The starting design is an antibody Fv that sits against a largely helical face of ribosome-binding factor A from Nitrosococcus oceani. All structures and binding outcomes here are computed predictions, with no experiment behind them.

Target sequence: MSQEFSRARRVGELLQRELARLFQEELKDPRVKLVTVSHVRVSPDLRQAKAYVTFLGKEEDTQEQLAVLNKAAGFLQHGLSQRVELRVIPRLQFVYDDSIERGRRLSALIDKAVQKETDGESDNSTE

Starting design: VH: DVQLQQSGAELVRPGASVKLSCKASGYNFDDYEVHWVKQTPVHGLEWIGAIIPLLGLSAYSQKFKGKATKTADKSSSTAYMELRSLTSEDSAVYYCTIHNLLDDSRTYWGQGTLVTVSS VL: DIVMTQSPKSMSMSVGERVTLSCKASENIRNKLSWYQQKPEQSPKLLIYGASNRHTGVPDRFTGSGSATDFTLTLSSVQAEDLADYYCGQDDTYPVTFGAGTKLELK

The two are predicted to dock like this:
């Protein structure tokens, strides 16, 4: 059980690196040229992979850019098969990595909490 | 409407090479992936490979590795496939087909090119 | 490679009959299945994409269904113009693979 999750993590790390190289070396479309692969989660059976990506550029185009990447998933899986020594290349799905946005929301919540405590403690003491 | 015009029939000798073309009109070449398919009575439809000109990506069936080379010329909206070292087993109808990157309903087939390899 | 198995290989039908064609995939291909119609001396034409979506201009009598590994194409009332070869193909996983086809003929 733990050996399967450890292997899935290692395959994810391998795929993340090789996808990043593939994007840097082979993608020519300006719309997706600025793609960053944040991390790749691989299923325990090693047959599925979610690649989390961010795009530098217009945020309003994120869904279209994701659609293009997911349409090209077969080509990218084919490219990976030429670069890595895996028995089976996991089926790729690209999803938007919203971890930066989640971190921003959490930071805002923390800032609001601190502001409330600061407002409650500001008694005009020149401390 | 999208139109795909493939090059004319080819009669070639064993060992030769042939370059097939597929010219597209009525669409933005950057919005499509181009696939090549072989059809014979014995094996039916066989996928040879594909290219996404916009992204510079390609894929191929292992069976046709080294046999077929696919290219595209954006300025002329034309895709090419070169078949090399021809044998009688390469005699077939070859289709180009295009698939829109964002709209699965926009898929079109060329009229096919008959390649006959005879001694 | 994902093997696509079509059945039957051929069938003879009268105009107006209901026809069901089968296509089975050797692995789960989700809904990434297309059906094509090919008439004599013509190229294949897209009928159904995404397992169940009719291509523009395809008559309502054509219905695609199924998912994962088992797919069907149903003609509710066969017309003379529907007599052709029918192929399924999957593009979930490269290489793209096709079934061997089903030939519809007049009785």
């Amino acid at each position: 059980m733990s050996q399967e999750f450890s292997r899935a993590r290692r395959v994810g790390e391998l795929l993340q690196r090789e996808l990043a190289r593939l994007f840097q070396e082979e993608l020519k479309d300006p719309r997706v040229k600025l793609v960053t692969v944040s991390h790749v989660r691989v299923s325990p059976d090693l047959r599925q992979a979610k690649a989390y990506v961010t795009f530098l550029g217009k945020e309003e185009d994120t869904q279209e850019q994701l659609a293009v990447l997911n349409k090209a998933a077969g080509f990218l899986q084919h490219g990976l098969s030429q670069r890595v020594e895996l028995r089976v290349i996991p089926r790729l799905q690209f999803v938007y990595d919203d971890s930066i946005e989640r971190g921003r929301r959490l930071s805002a919540l923390i800032d609001k909490a601190v502001q409330k405590e600061t407002d409650g403690e500001s008694d005009n003491s020149t401390e | 409407d999208v139109q795909l015009q493939q090059s004319g029939a080819e009669l070639v000798r064993p060992g030769a090479s042939v370059k097939l073309s597929c010219k597209a009109s009525g669409y933005n070449f950057d919005d499509y992936e181009v696939h090549w398919v072989k059809q014979t009575p014995v094996h039916g439809l066989e996928w040879i490979g594909a290219i996404i000109p916009l992204l510079g990506l390609s894929a191929y069936s292992q069976k046709f590795k080294g046999k077929a080379t696919k290219t595209a010329d954006k300025s002329s909206s034309t895709a090419y496939m070169e078949l090399r070292s021809l044998t009688s087993e390469d005699s077939a109808v070859y289709y180009c087909t295009i698939h829109n990157l964002l709209d699965d309903s926009r898929t079109y087939w060329g009229q096919g090119t008959l390649v006959t390899v005879s001694s | 490679d994902i093997v696509m198995t079509q059945s039957p290989k051929s069938m003879s039908m009268s105009v107006g009959e209901r026809v069901t064609l089968s296509c089975k995939a050797s692995e789960n291909i989700r809904n990434k299945l297309s059906w094509y119609q090919q008439k004599p001396e013509q190229s294949p034409k897209l009928l159904i994409y995404g397992a169940s979506n009719r291509h523009t201009g395809v008559p309502d009598r054509f219905t695609g269904s199924g998912s994962a590994t088992d797919f069907t194409l149903t003609l509710s009332s066969v017309q003379a113009e529907d007599l052709a070869d029918y192929y399924c193909g999957q593009d979930d996983t490269y290489p793209v693979t096709f079934g061997a086809g089903t030939k519809l003929e007049l009785k």

Residues are numbered sequentially along each chain. H: and L: mark the binder's heavy and light chains, and unprefixed residues belong to the target.

The target's Phe75 lies at the centre, surrounded by H:Glu33, H:Ala50, H:Ile52, H:Leu57, H:Ala59 and L:Tyr94. H:Leu54 and H:Leu55 meet the target loop from Leu27 to Asp29, while H:Leu102 rests on the helix carrying Val68. Salt bridges join H:Asp104 to Lys71 and L:Asp92 to Arg91. Each variant is compared with its parent, the best design so far.

## Variant 1

Q: What does H:E33D + H:H99D + L:Y94F do to the starting design?

A: The variant is predicted to bind better and becomes the parent. The shorter H:Asp33 still touches Phe75, and L:Phe94 keeps the tyrosine's packing against Gly74 and Phe75 without its hydroxyl. Neither residue at H:99 makes a lasting target contact, and H:Leu55 loses touch with Leu27. These contacts do not explain the gain, and no single swap can be credited.

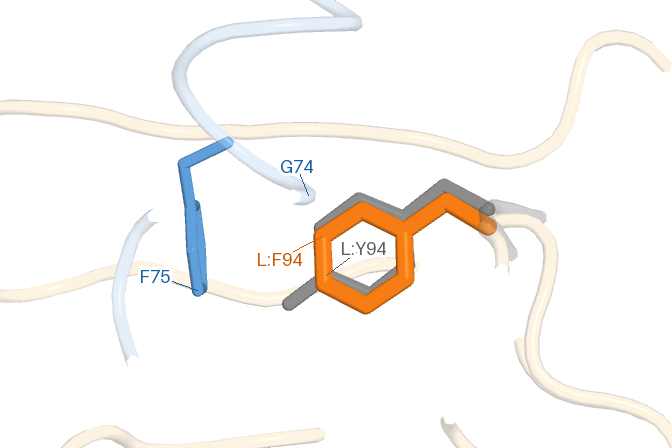
L:Y94F beside Gly74 and Phe75, with the old side chain gray, the new one orange and target residues blue. These views use one predicted model apiece and draw its polar contacts as dashes; the description keeps to bonds found in a majority of the models.

## Variant 2

Q: How does H:L55F + H:D104N, in CDR-H2 and CDR-H3, fare?

A: It underperforms in silico, so the parent stays. Where H:Leu55 touches Val32, the larger phenylalanine also reaches Leu27, Asp29, Val68 and Ala72. Neutral H:Asn104, however, gives up the salt bridge and only grazes Lys71. The lost charge pair may outweigh any benefit from the added packing.

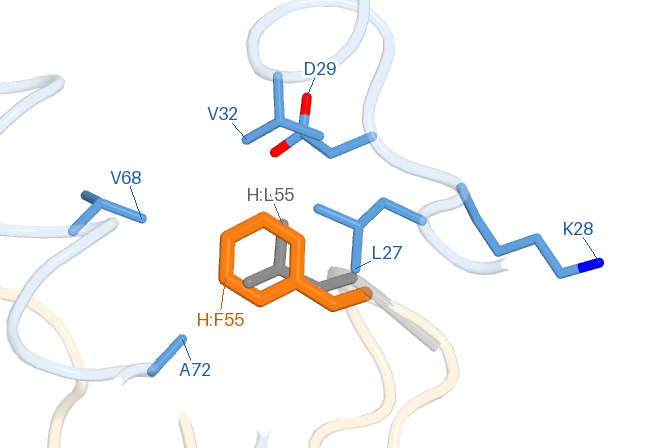
H:L55F among Leu27, Asp29, Val32, Val68 and Ala72.

## Variant 3

Q: What happens with L:F94D, in CDR-L3?

A: The modelled interface deteriorates sharply, and the swap is dropped. The parent's ring lies against Gly74 and Phe75, whereas the variant cannot be placed reliably. Glycine leaves a flat patch on a helix that a ring can cover, and a short, charged aspartate is probably ill suited to burial there.

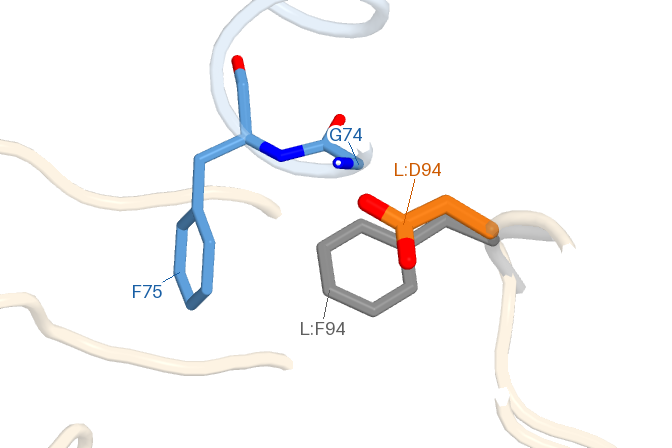
L:F94D overlaid on the parent's pose, near Gly74 and Phe75.

## Variant 4

Q: What does H:D104N do alone?

A: It is expected to reduce affinity, so H:Asp104 is retained. The salt bridge to Lys71 becomes a hydrogen bond, while H:Leu54 loses Asp29 and H:Leu102 loses Glu64. Since asparagine is nearly the same size as aspartate, the negative charge seems to be what matters. This swap could also account for the result of variant 2.

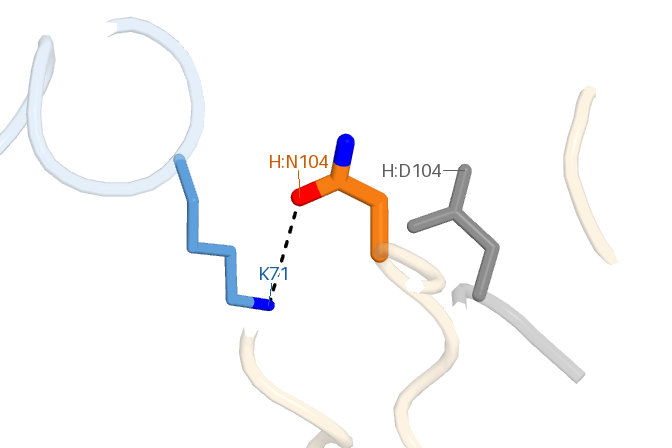
H:D104N facing Lys71.

## Variant 5

Q: How does L:R30S + L:F94L compare with the parent?

A: It is predicted to bind far worse and is set aside. No dependable binding mode emerges. In the parent, L:Arg30 of CDR-L1 only brushes Arg91, while L:Phe94 covers Gly74 and Phe75. Leucine is hydrophobic but lacks a flat face, making it the likelier cause, although the two swaps are not separated.

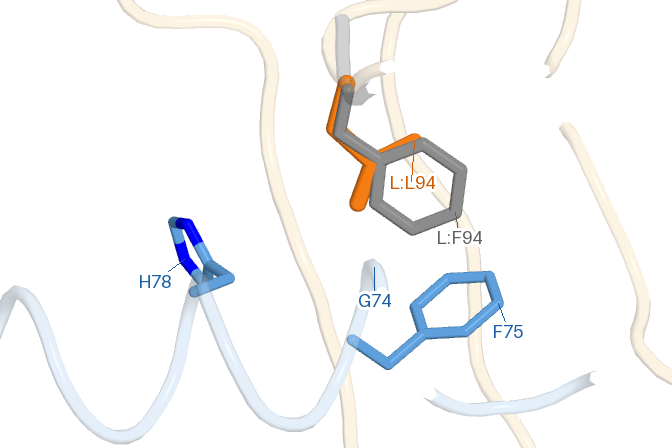
L:F94L with Gly74, Phe75 and His78.

## Variant 6

Q: H:L54Y + H:L55H + H:L102W turns three leucines into aromatics. What follows?

A: The variant underperforms heavily in silico, and the parent stands. The leucines contact Asp29, Val32 and the Glu64, Ala67 and Val68 patch, respectively. With their replacements, the Fv's position becomes uncertain. The rings may crowd the interface or bring polar atoms into nonpolar spots, but their individual effects are unknown.

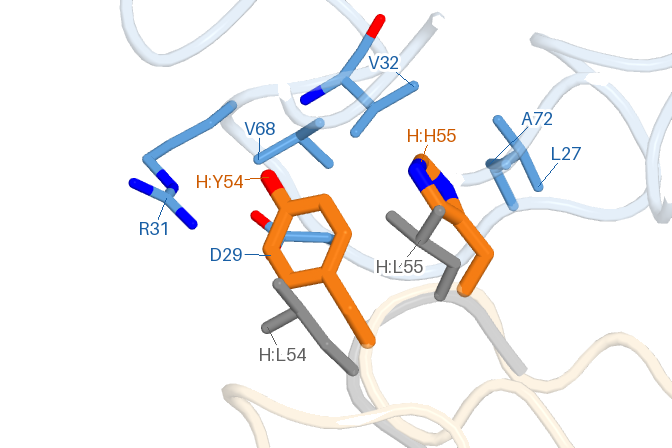
H:L55H + H:L54Y laid onto the parent's pose, near Leu27, Asp29, Arg31 and Val32.

## Variant 7

Q: What is the effect of H:D33L + H:L54E + H:L57Y?

A: These swaps are expected to reduce affinity greatly, and none is kept. In the parent, H:Asp33 touches Phe75, H:Leu54 touches Asp29, and H:Leu57 nestles among Leu27, Phe75 and Leu76. The variant has no trustworthy pose. Glutamate might repel Asp29, and tyrosine might overfill the hydrophobic site at H:57.

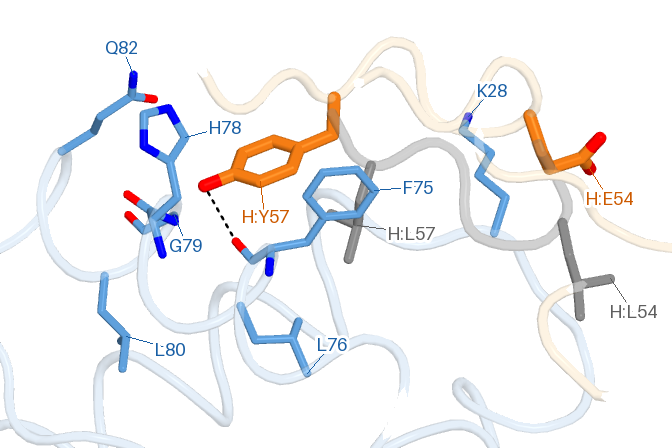
H:L57Y + H:L54E with Lys28, Phe75, Leu76, His78 and Gln82.

## Variant 8

Q: Where does H:D104Y + L:F94H leave the interface?

A: The modelled interface deteriorates severely, so the parent is unchanged. Tyrosine removes the charge paired with Lys71, and histidine offers Gly74 and Phe75 a smaller, more polar ring. Both plausibly contribute, but the complex is too uncertain to reveal new contacts.

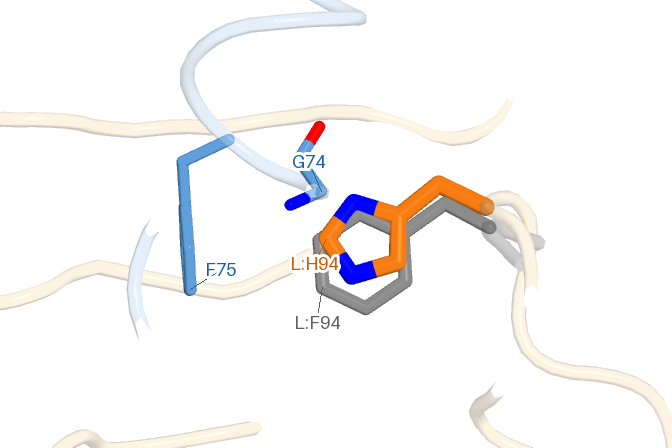
L:F94H next to Gly74 and Phe75.

## Variant 9

Q: How does the single swap H:L55N perform?

A: The variant is predicted to bind worse and is not adopted. Asparagine trades leucine's packing on Val32 for contact and a hydrogen bond with Asp29. H:Leu54 shifts from Asp29 to Arg31, H:Leu57 loses Leu76, and H:Leu102 loses Glu64. The new polar bond apparently fails to repay the lost hydrophobic packing.

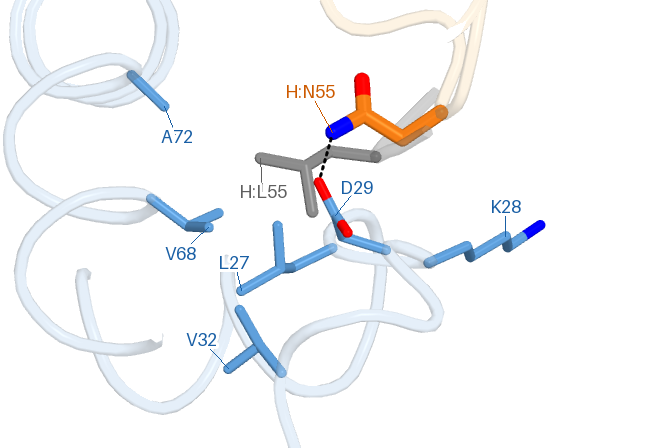
H:L55N among Leu27, Asp29, Val32 and Val68.

## Variant 10

Q: What comes of H:L55D + H:S58Q + L:D92Q?

A: It underperforms by a wide margin in silico and is discarded. No clear docking arrangement is found. Aspartate puts a negative charge near Asp29 where leucine packs against Val32, and L:Gln92 cannot keep the salt bridge to Arg91. Either could be costly. H:Ser58 only skims Phe75 and His78, so the part played by its replacement is unclear.

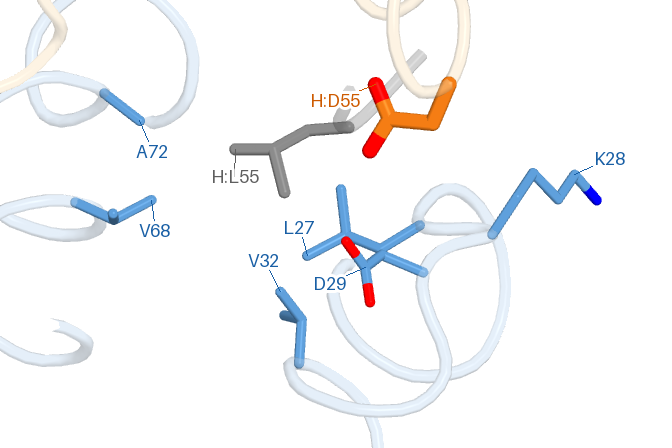
H:L55D superimposed on the parent's pose, near Leu27, Asp29, Val32 and Val68.

## Variant 11

Q: What does H:D99N + L:T93V, in CDR-H3 and CDR-L3, change?

A: The modelled interface improves, and this variant becomes the parent. L:Val93 packs against Arg91 in place of threonine's hydrogen bond, and L:Glu27 gains a salt bridge to the same arginine. Arginine has a hydrocarbon stem as well as a charged tip, so this combination may suit it. H:Asn99 still has no persistent target contact, although removing a charge there could help indirectly.

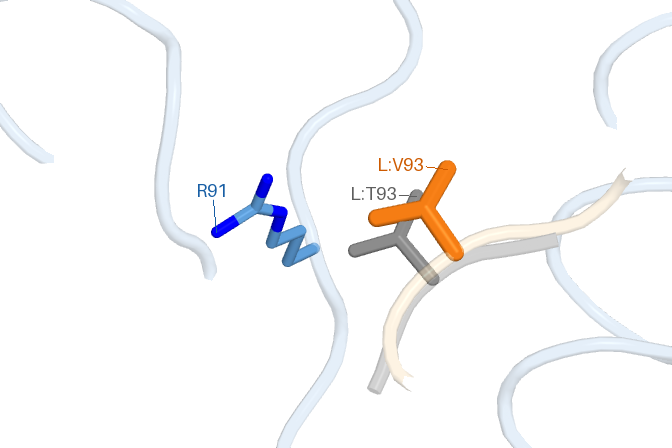
L:T93V beside Arg91.

## Variant 12

Q: How does the new parent respond to H:L55Q + H:L101D + L:F94N?

A: The variant is predicted to bind much worse, and the swaps are dropped. In the parent, H:Leu55 packs against Val32 and Val68, H:Leu101 against Lys71, and L:Phe94 against Gly74 and Phe75. With all three made polar, no reliable pose remains, probably because too much nonpolar contact disappears.

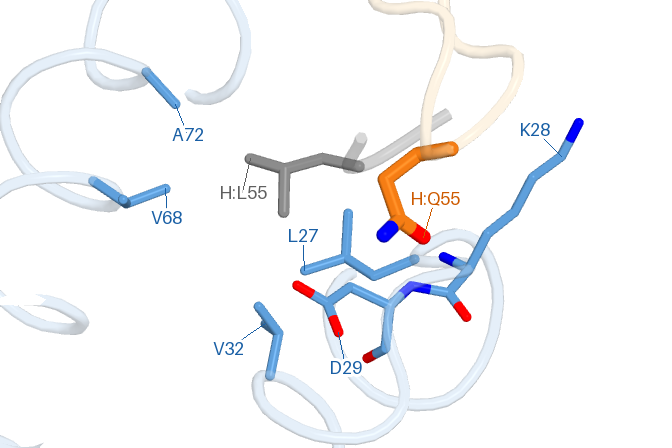
H:L55Q placed on the parent's pose, near Lys28, Val32 and Val68.

## Variant 13

Q: What does H:L55Y do on its own?

A: It is expected to enhance affinity and is carried forward. Tyrosine keeps leucine's backbone hydrogen bond to Lys28 and its packing on Val32 and Val68, then adds Leu27, Asp29, Leu69 and Ala72. H:Leu54 gains a backbone hydrogen bond with Asp29, and H:Leu102 gains contact with Val68. The ring appears to fill the space between the target's loop and helix. Phenylalanine reaches similarly in variant 2, where H:D104N may mask a benefit.

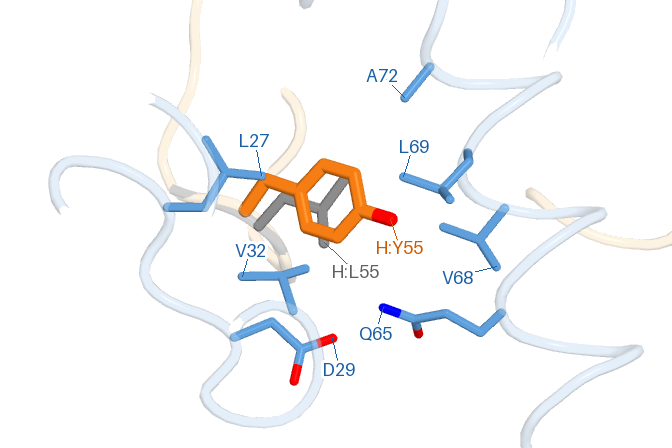
H:L55Y among Leu27, Asp29, Val32, Val68, Leu69 and Ala72.

## Variant 14

Q: What is the outcome of L:F94V?

A: The modelled interface deteriorates drastically, so L:Phe94 stays. Its contacts with Gly74 and Phe75 give way to an uncertain pose. Short, branched valine probably cannot cover that surface, suggesting that hydrophobicity alone is insufficient.

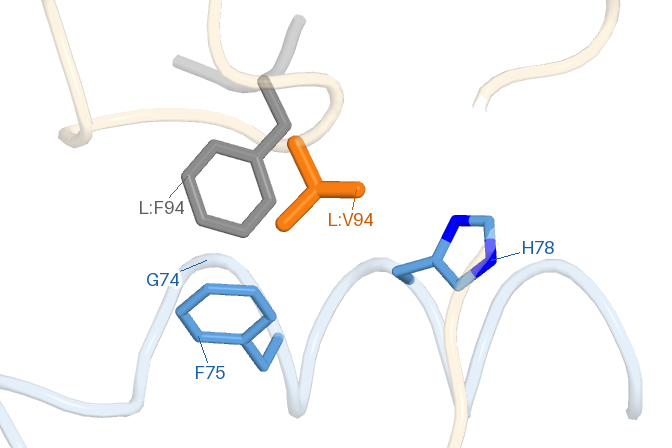
L:F94V with Gly74, Phe75 and His78.

## What the target wants

The best design is variant 13, which carries H:E33D + H:L55Y + H:H99N + L:T93V + L:Y94F and is predicted to bind far better than the start.

Final design: VH: DVQLQQSGAELVRPGASVKLSCKASGYNFDDYDVHWVKQTPVHGLEWIGAIIPLYGLSAYSQKFKGKATKTADKSSSTAYMELRSLTSEDSAVYYCTINNLLDDSRTYWGQGTLVTVSS VL: DIVMTQSPKSMSMSVGERVTLSCKASENIRNKLSWYQQKPEQSPKLLIYGASNRHTGVPDRFTGSGSATDFTLTLSSVQAEDLADYYCGQDDVFPVTFGAGTKLELK

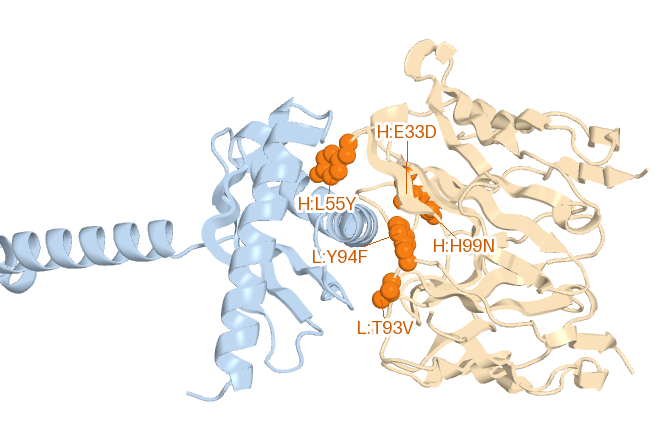
The final complex, with the target pale blue, the binder pale orange and side chains that differ from the start as orange spheres.

The predictions favor a six-membered aromatic ring at L:94 over Gly74 and Phe75, with H:Asp33, H:Ala50, H:Ile52, H:Leu57 and H:Ala59 completing the enclosure of Phe75. They favor tyrosine at H:55, spanning loop and helix, and a negative charge at H:104 opposite Lys71. The best design also keeps leucines at H:101 and H:102 against Val68 and surrounds Arg91 with L:Glu27, L:Asp92 and L:Val93, though none of these is tested alone.

The predictions argue against small or charged residues at L:94, a small polar residue at H:55, and neutralizing H:104. Other swaps that appear only in losing combinations deserve caution, but cannot be judged individually.